Engineer: The target is the quinol monooxygenase YgiN from an unclassified Mesorhizobium: MMFIANLLARAETVDQVRDILIDLTRQTSAEPGAVSYHAAQSTSDPTHFNVVEQYRDHAAWESHMASPHVRDALSAFNYLLREPPAATAFEVFAEYMAAPADSRAI

The starting design is a 66-residue minibinder: SLADEAMKSLLASVRAILKANPDPEGQKEFDSLHGRFEGSTDREEKITLFLQVLQLYFKVRMAARQ

Here is the predicted structure of the unmutated complex.
Amino acid sequence: MMFIANLLARAETVDQVRDILIDLTRQTSAEPGAVSYHAAQSTSDPTHFNVVEQYRDHAAWESHMASPHVRDALSAFNYLLREPPAATAFEVFAEYMAAPADSRAI
Amino acid sequence: SLADEAMKSLLASVRAILKANPDPEGQKEFDSLHGRFEGSTDREEKITLFLQVLQLYFKVRMAARQ
Repeated sequence: MMFIANLLARAETVDQVRDILIDLTRQTSAEPGAVSYHAAQSTSDPTHFNVVEQYRDHAAWESHMASPHVRDALSAFNYLLREPPAATAFEVFAEYMAAPADSRAI
Repeated sequence: SLADEAMKSLLASVRAILKANPDPEGQKEFDSLHGRFEGSTDREEKITLFLQVLQLYFKVRMAARQ
């Protein structure tokens, strides 16, 4: 199951939001139920960030949302964003992910 | 469920902020989302509602800081 979040930083907080998303990506990669996590910045508006995240199931997503690293990031975003963040859930009905040949061992 | 307990806690937080900082539009949105959560038995709908209440939480907190 996939989630897409939009984050709008204030002009003066862009670097702080970016740093939090880098750290959040790193910590989420350690969650056993996290399939993928992509934090991206708009190429035309540096205050715009997008996070595309995928979890194995509902329980994995609930564990992610309950984690200290998500709680801490959301608390910081309350002071760093110029608008409330928005997130939408998606059902993945088709997907492809290229992997290096030797990484198939998982 | 643990998701239901997390949602109840989030709803309580939003309710407390709106009580301290009256916001008619925020109150309307809260009442709608709360009623939809109470009436829902669908797991996918509950996820959608959780994300909407979370967004409302930020919205009312940001407004209260003004």

How does it sit?

Analyst: All structures and binding effects here are computed, not measured. The binder lies against the target mainly through helix 3. Its Ile47, Phe50 and Leu51 cover the patch around target Phe3 and Trp61. Further along, its Leu54, Phe58 and Met62 meet a largely nonpolar surface running from target Leu74 to Pro85. From helix 1, binder Ala3 touches target Glu62.

Engineer: What is the expected outcome of Ala3→Leu in the binder?

Analyst: Probably improved binding, so it becomes the running best. Leucine keeps the contact with target Glu62, adds a backbone hydrogen bond to it and reaches Trp61. The longer nonpolar side chain plausibly covers aromatic surface that alanine cannot.

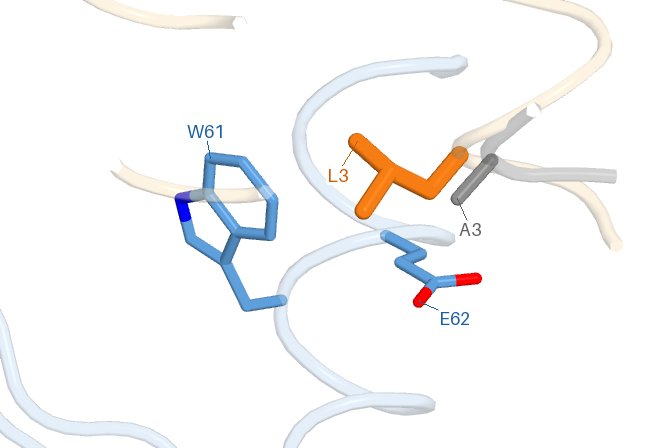
Ala3→Leu, with the old side chain gray, the new one orange, and target Trp61 and Glu62 blue. These views use one predicted model apiece and draw its polar contacts as dashes; some don't hold up in repeat predictions, and the text doesn't count them.

Engineer: Would Arg43→Tyr + Phe58→Thr be worth keeping?

Analyst: No, predicted binding falls sharply. In the running best, Arg43 rests on target His58, while binder Phe58 touches target Leu74, Phe77, Asn78, Pro84 and Pro85. The variant cannot be placed reliably. Losing that ring is a likely cause, but the trial does not separate the mutations.

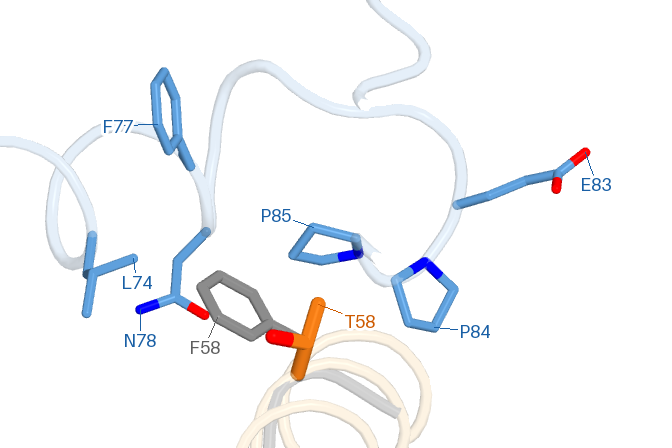
Phe58→Thr, overlaid on the earlier pose, near target Leu74, Phe77 and Pro84.

Engineer: Does Leu54→Ser make the binder stick better?

Analyst: No, it is predicted to bind far worse. Leu54, midway along helix 3, lies against target Leu74, and the serine variant has no dependable pose. A small polar group probably leaves that greasy neighbour uncovered.

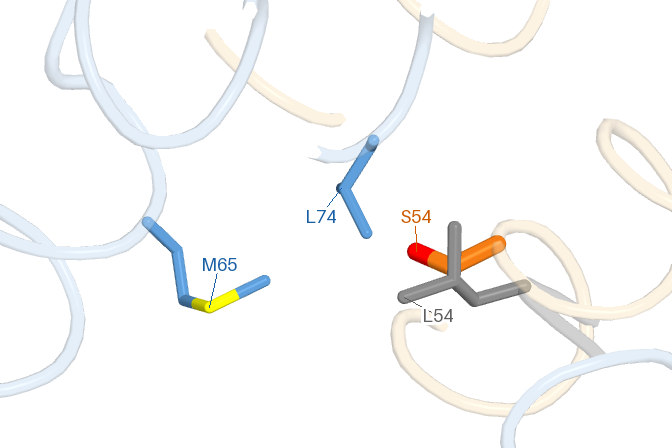
Leu54→Ser beside target Met65 and Leu74.

Engineer: Does Phe58→Met bind more tightly or more loosely than the running best?

Analyst: Much more loosely, as modelled. Methionine keeps most of the ring's partners but misses target Leu74. Binder Gln55 loses its hydrogen bond to the target's Pro85 backbone and Phe50 leaves target Met65, though Leu51 gains target Trp61. A flexible chain seems a poor substitute for a broad, rigid ring.

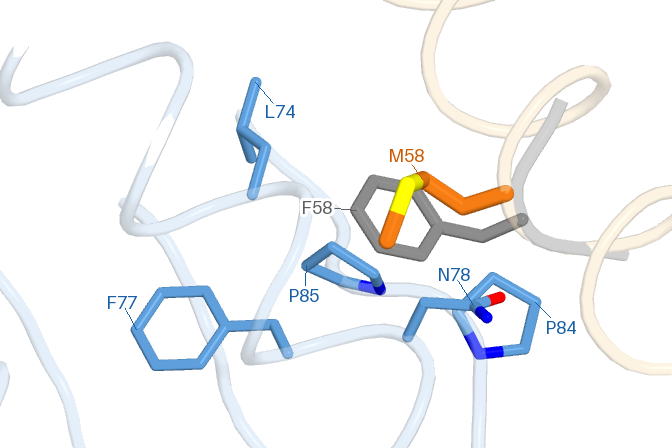
Phe58→Met among target Leu74, Phe77, Asn78, Pro84 and Pro85.

Engineer: Does Ser9→Glu + Arg61→Ala favour binding or disfavour it?

Analyst: The prediction favours it, and both mutations carry forward. Ser9 in helix 1 has no lasting contact, whereas glutamate forms a salt bridge with target Arg71. In helix 3, Ala61 gives up arginine's hydrogen bond to target Tyr79 and only grazes Asn78. The new charge pair may outweigh those losses, but neither mutation is tested alone.

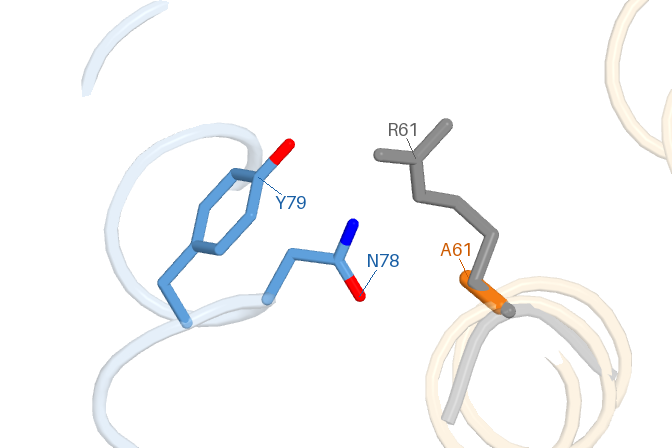
Arg61→Ala beside target Asn78 and Tyr79.

Engineer: On this new background, what should we expect from Phe58→Met?

Analyst: Probably greatly diminished binding. Here methionine touches all the same target residues as phenylalanine, and binder Leu51 and Met62 even gain contacts. The contacts alone do not explain the drop.

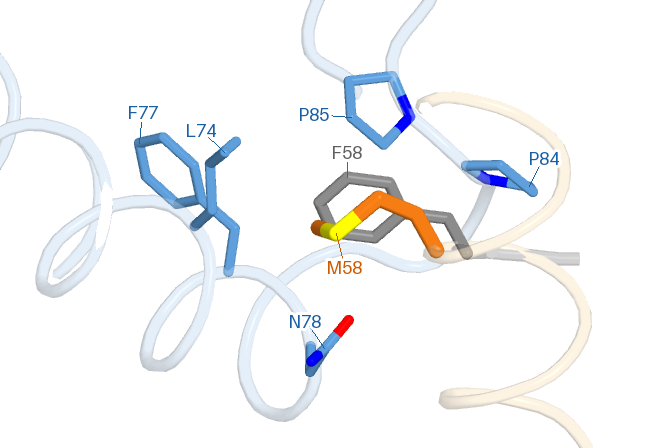
Phe58→Met with target Leu74, Phe77 and Pro85.

Engineer: Is Met62→Gln worth adopting?

Analyst: No, computed binding declines steeply. Met62, late in helix 3, nestles against Leu81, Glu83 and Pro84 in a target loop. Glutamine trades that packing for a hydrogen bond to the Leu81 backbone. Although similar in length, its amide is costly to pull out of water, which may explain the loss.

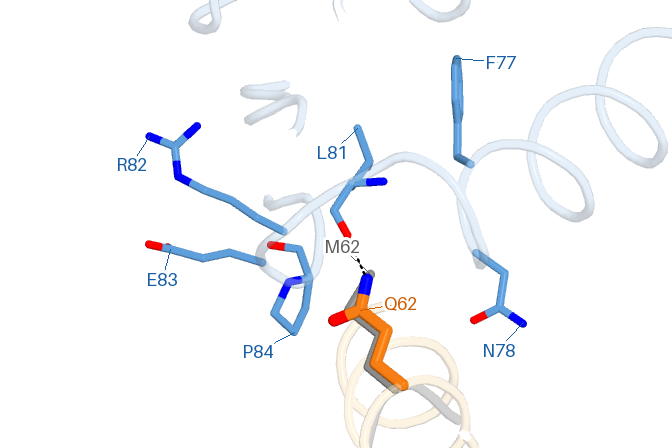
Met62→Gln near target Leu81, Glu83 and Pro84.

Engineer: Does Phe58→Ile improve the binder's grip?

Analyst: No, the predicted grip is far weaker, with no trustworthy pose. Isoleucine is nonpolar but shorter and branched near the backbone, so hydrophobicity alone seems insufficient to bridge target Leu74 and Pro85.

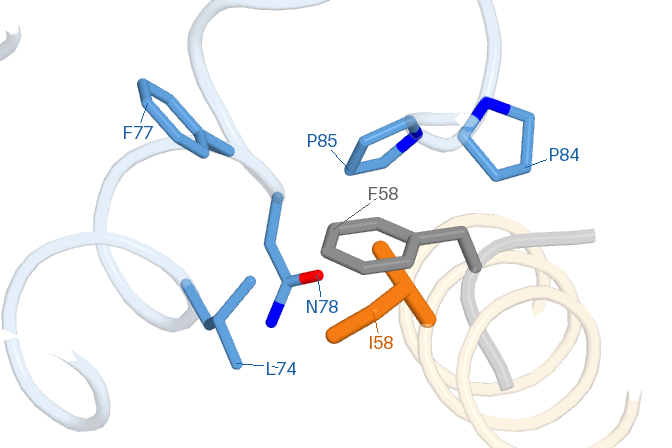
Phe58→Ile amid target Leu74, Phe77 and Pro85.

Engineer: Is Leu2→Tyr + Gln55→Asp tighter or looser than the running best?

Analyst: Far looser, by prediction. Binder Leu2 ordinarily touches target Glu62, and Gln55 hydrogen-bonds to the target's Pro85 backbone. The variant's placement is uncertain. Aspartate cannot donate that hydrogen bond, and tyrosine is bulkier than leucine, so either could be responsible.

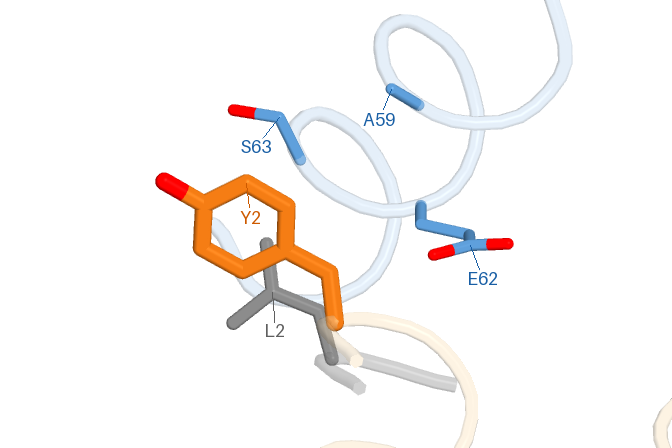
Leu2→Tyr near target Ala59, Glu62 and Ser63.

Engineer: Does Ala6→Leu help binding or hinder it?

Analyst: It is predicted to help greatly, and it joins the running best. Ala6 makes no consistent contact, while leucine reaches Glu62, Met65 and Ala66 on a target helix. It probably fills empty space, giving binder helix 1 a firmer footing alongside helix 3.

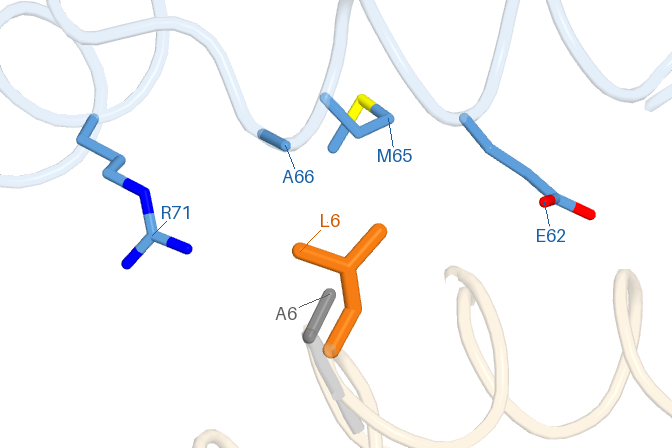
Ala6→Leu with target Glu62, Met65 and Ala66.

Engineer: What is the likely outcome of Leu3→Arg + Lys59→Phe?

Analyst: Probably diminished binding. Arg3 retains the contacts with target Glu62 but loses Trp61. Phe59 touches target Pro84 just as lysine does, and binder Gln55 gains packing against Pro85. Losing leucine's cover of the tryptophan may matter, though the mutations' effects cannot be told apart.

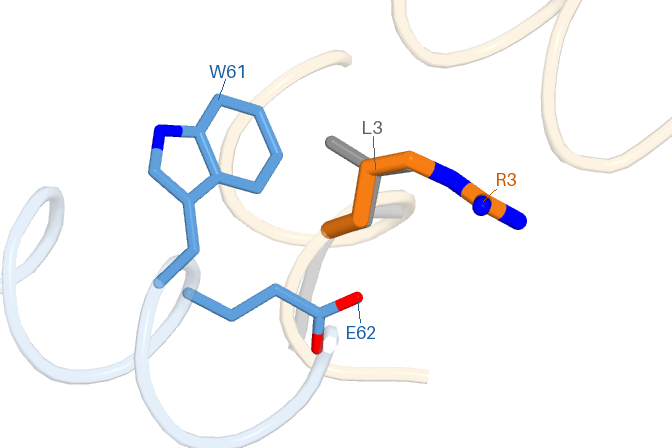
Leu3→Arg beside target Trp61 and Glu62.

Engineer: If Met62→Trp were adopted, would it earn its place?

Analyst: No, modelled binding is much worse. Tryptophan keeps methionine's partners, adds target Asn78 and Arg82, and hydrogen-bonds to Asn78. Those gains do not account for the result. Perhaps the rigid bulk suits this loop less well than a pliable nonpolar chain.

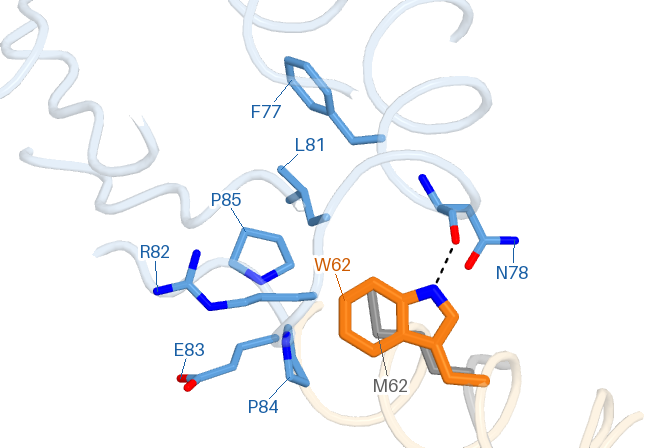
Met62→Trp near target Asn78, Leu81, Arg82 and Pro84.

Engineer: Does the binder hold on better with Phe58→Val?

Analyst: No, it is expected to hold far less well. Valine touches only target Pro84 and Pro85, abandoning Leu74, Phe77 and Asn78, while binder Met62 shifts from target Leu81 to Arg82. Valine appears too short to reach the helical side of the site.

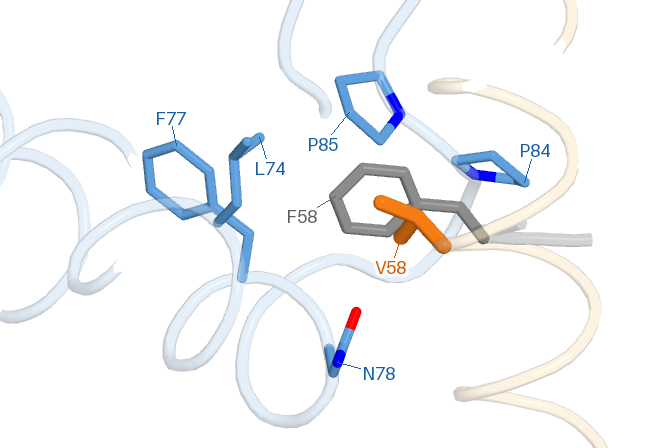
Phe58→Val among target Leu74, Pro84 and Pro85.

Engineer: Does Lys59→Asp tighten or loosen binding relative to the running best?

Analyst: It loosens it in the prediction. Both side chains touch target Pro84, but binder Gln55, one turn away, loses its hydrogen bond to the Pro85 backbone. The cost may therefore come indirectly, through a neighbour.

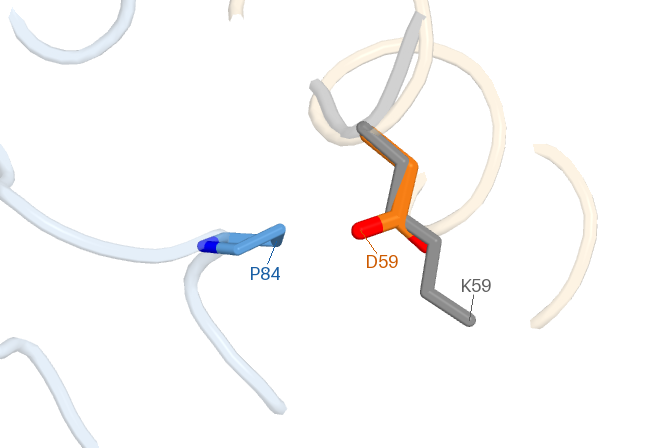
Lys59→Asp beside target Pro84.

Engineer: Is Arg43→Lys favourable or unfavourable?

Analyst: Neither, it seems: predicted binding is about the same, so Arg43 stays. Lysine still leans on target His58 and exchanges the hydrogen bond there for a salt bridge with Glu62. The two interactions may roughly balance.

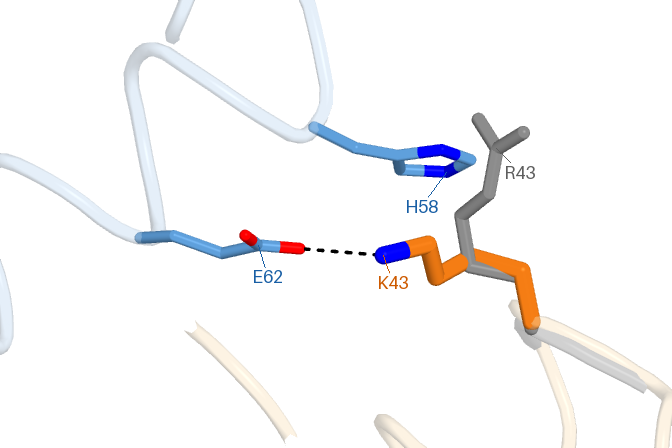
Arg43→Lys with target His58 and Glu62.

Engineer: What outcome is expected for Glu44→Asp + Phe58→Pro?

Analyst: Probably much weaker binding. Asp44 preserves glutamate's hydrogen bond to target His58. Proline retains only target Pro84, and binder Arg65 stops packing against target Asn78. Proline removes the aromatic ring and tends to disrupt helices, making it the likelier cause, though it is not isolated.

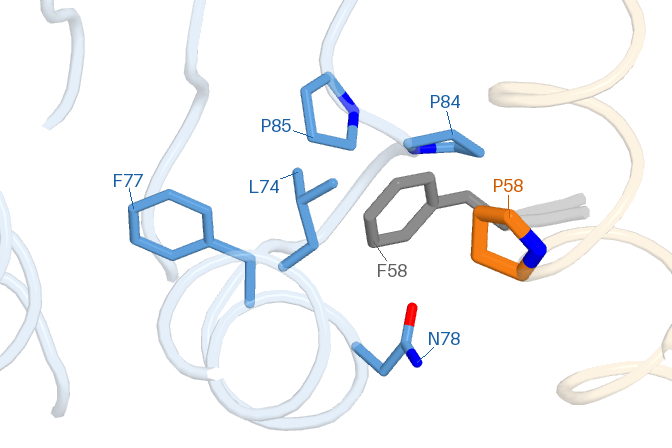
Phe58→Pro near target Phe77, Asn78 and Pro84.

Engineer: Would Ile47→Tyr be a mutation to keep?

Analyst: No, computed binding declines. Tyrosine stays on target His58 and Trp61 and hydrogen-bonds to Glu62, but loses Phe3. Binder Leu51 gains target Trp61 as Leu3 loses it, and Leu54 parts from target Leu74. The larger side chain seems to unsettle the surrounding packing.

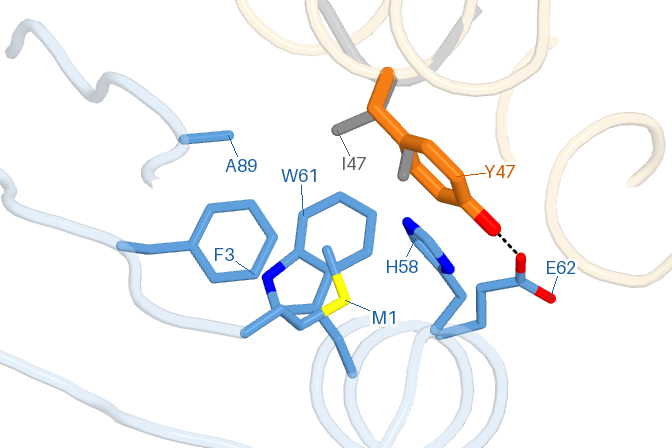
Ile47→Tyr among target Phe3, His58, Trp61 and Glu62.

Engineer: Does Arg43→Glu + Phe58→Met make the binder stick better?

Analyst: No, it is predicted to bind worse. Glu43 still touches target His58 but loses the hydrogen bond and brings negative charge close to target Glu62. Met58 misses target Leu74, while binder Met62 gains target Arg82. Both repulsion and the missing ring could contribute, but their shares are unresolved.

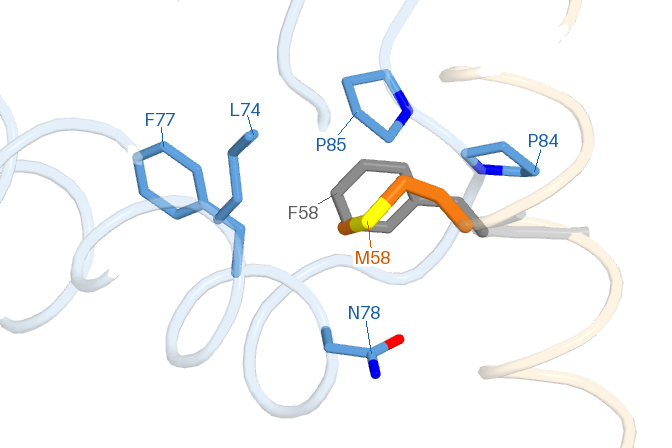
Phe58→Met beside target Leu74, Phe77 and Asn78.

Engineer: Which design is best overall?

Analyst: The one carrying Ala3→Leu + Ala6→Leu + Ser9→Glu + Arg61→Ala. It is predicted to bind far better than the start, with a confidently modelled interface. Its sequence is: SLLDELMKELLASVRAILKANPDPEGQKEFDSLHGRFEGSTDREEKITLFLQVLQLYFKVAMAARQ

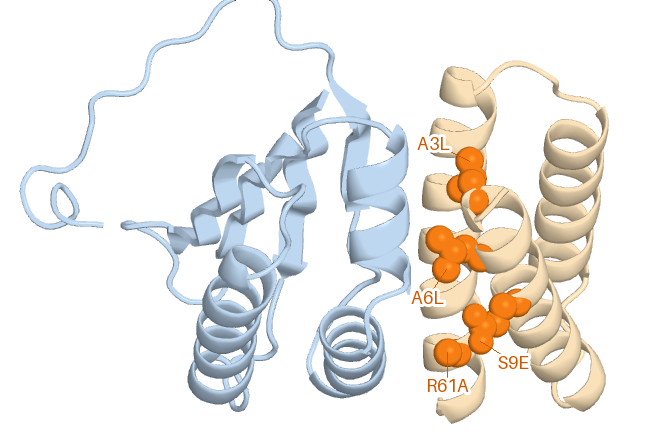
The final complex, with the target pale blue, the binder pale orange and side chains that differ from the start as orange spheres.

Engineer: What does this target want from a binder?

Analyst: The predictions favour a nonpolar face on helix 3, with Phe58 spanning the target's Leu74 helix and Pro84 loop, flanked by Leu54 and a flexible Met62. Binder Ile47, Phe50 and Leu51 cover the region around target Phe3 and Trp61. On helix 1, they favour leucines at positions 3 and 6, against the target helix bearing Trp61 and Met65. Around this core, binder Gln55 bonds to the target backbone, position 43 accepts arginine or lysine, and Glu9, favoured together with Ala61, pairs with target Arg71.

They argue against smaller or nonaromatic replacements for binder Phe58, serine at 54, glutamine or tryptophan at 62, tyrosine at 47 and aspartate at 59. At the nonpolar positions, a well-fitting shape appears to count for more than an extra side-chain hydrogen bond.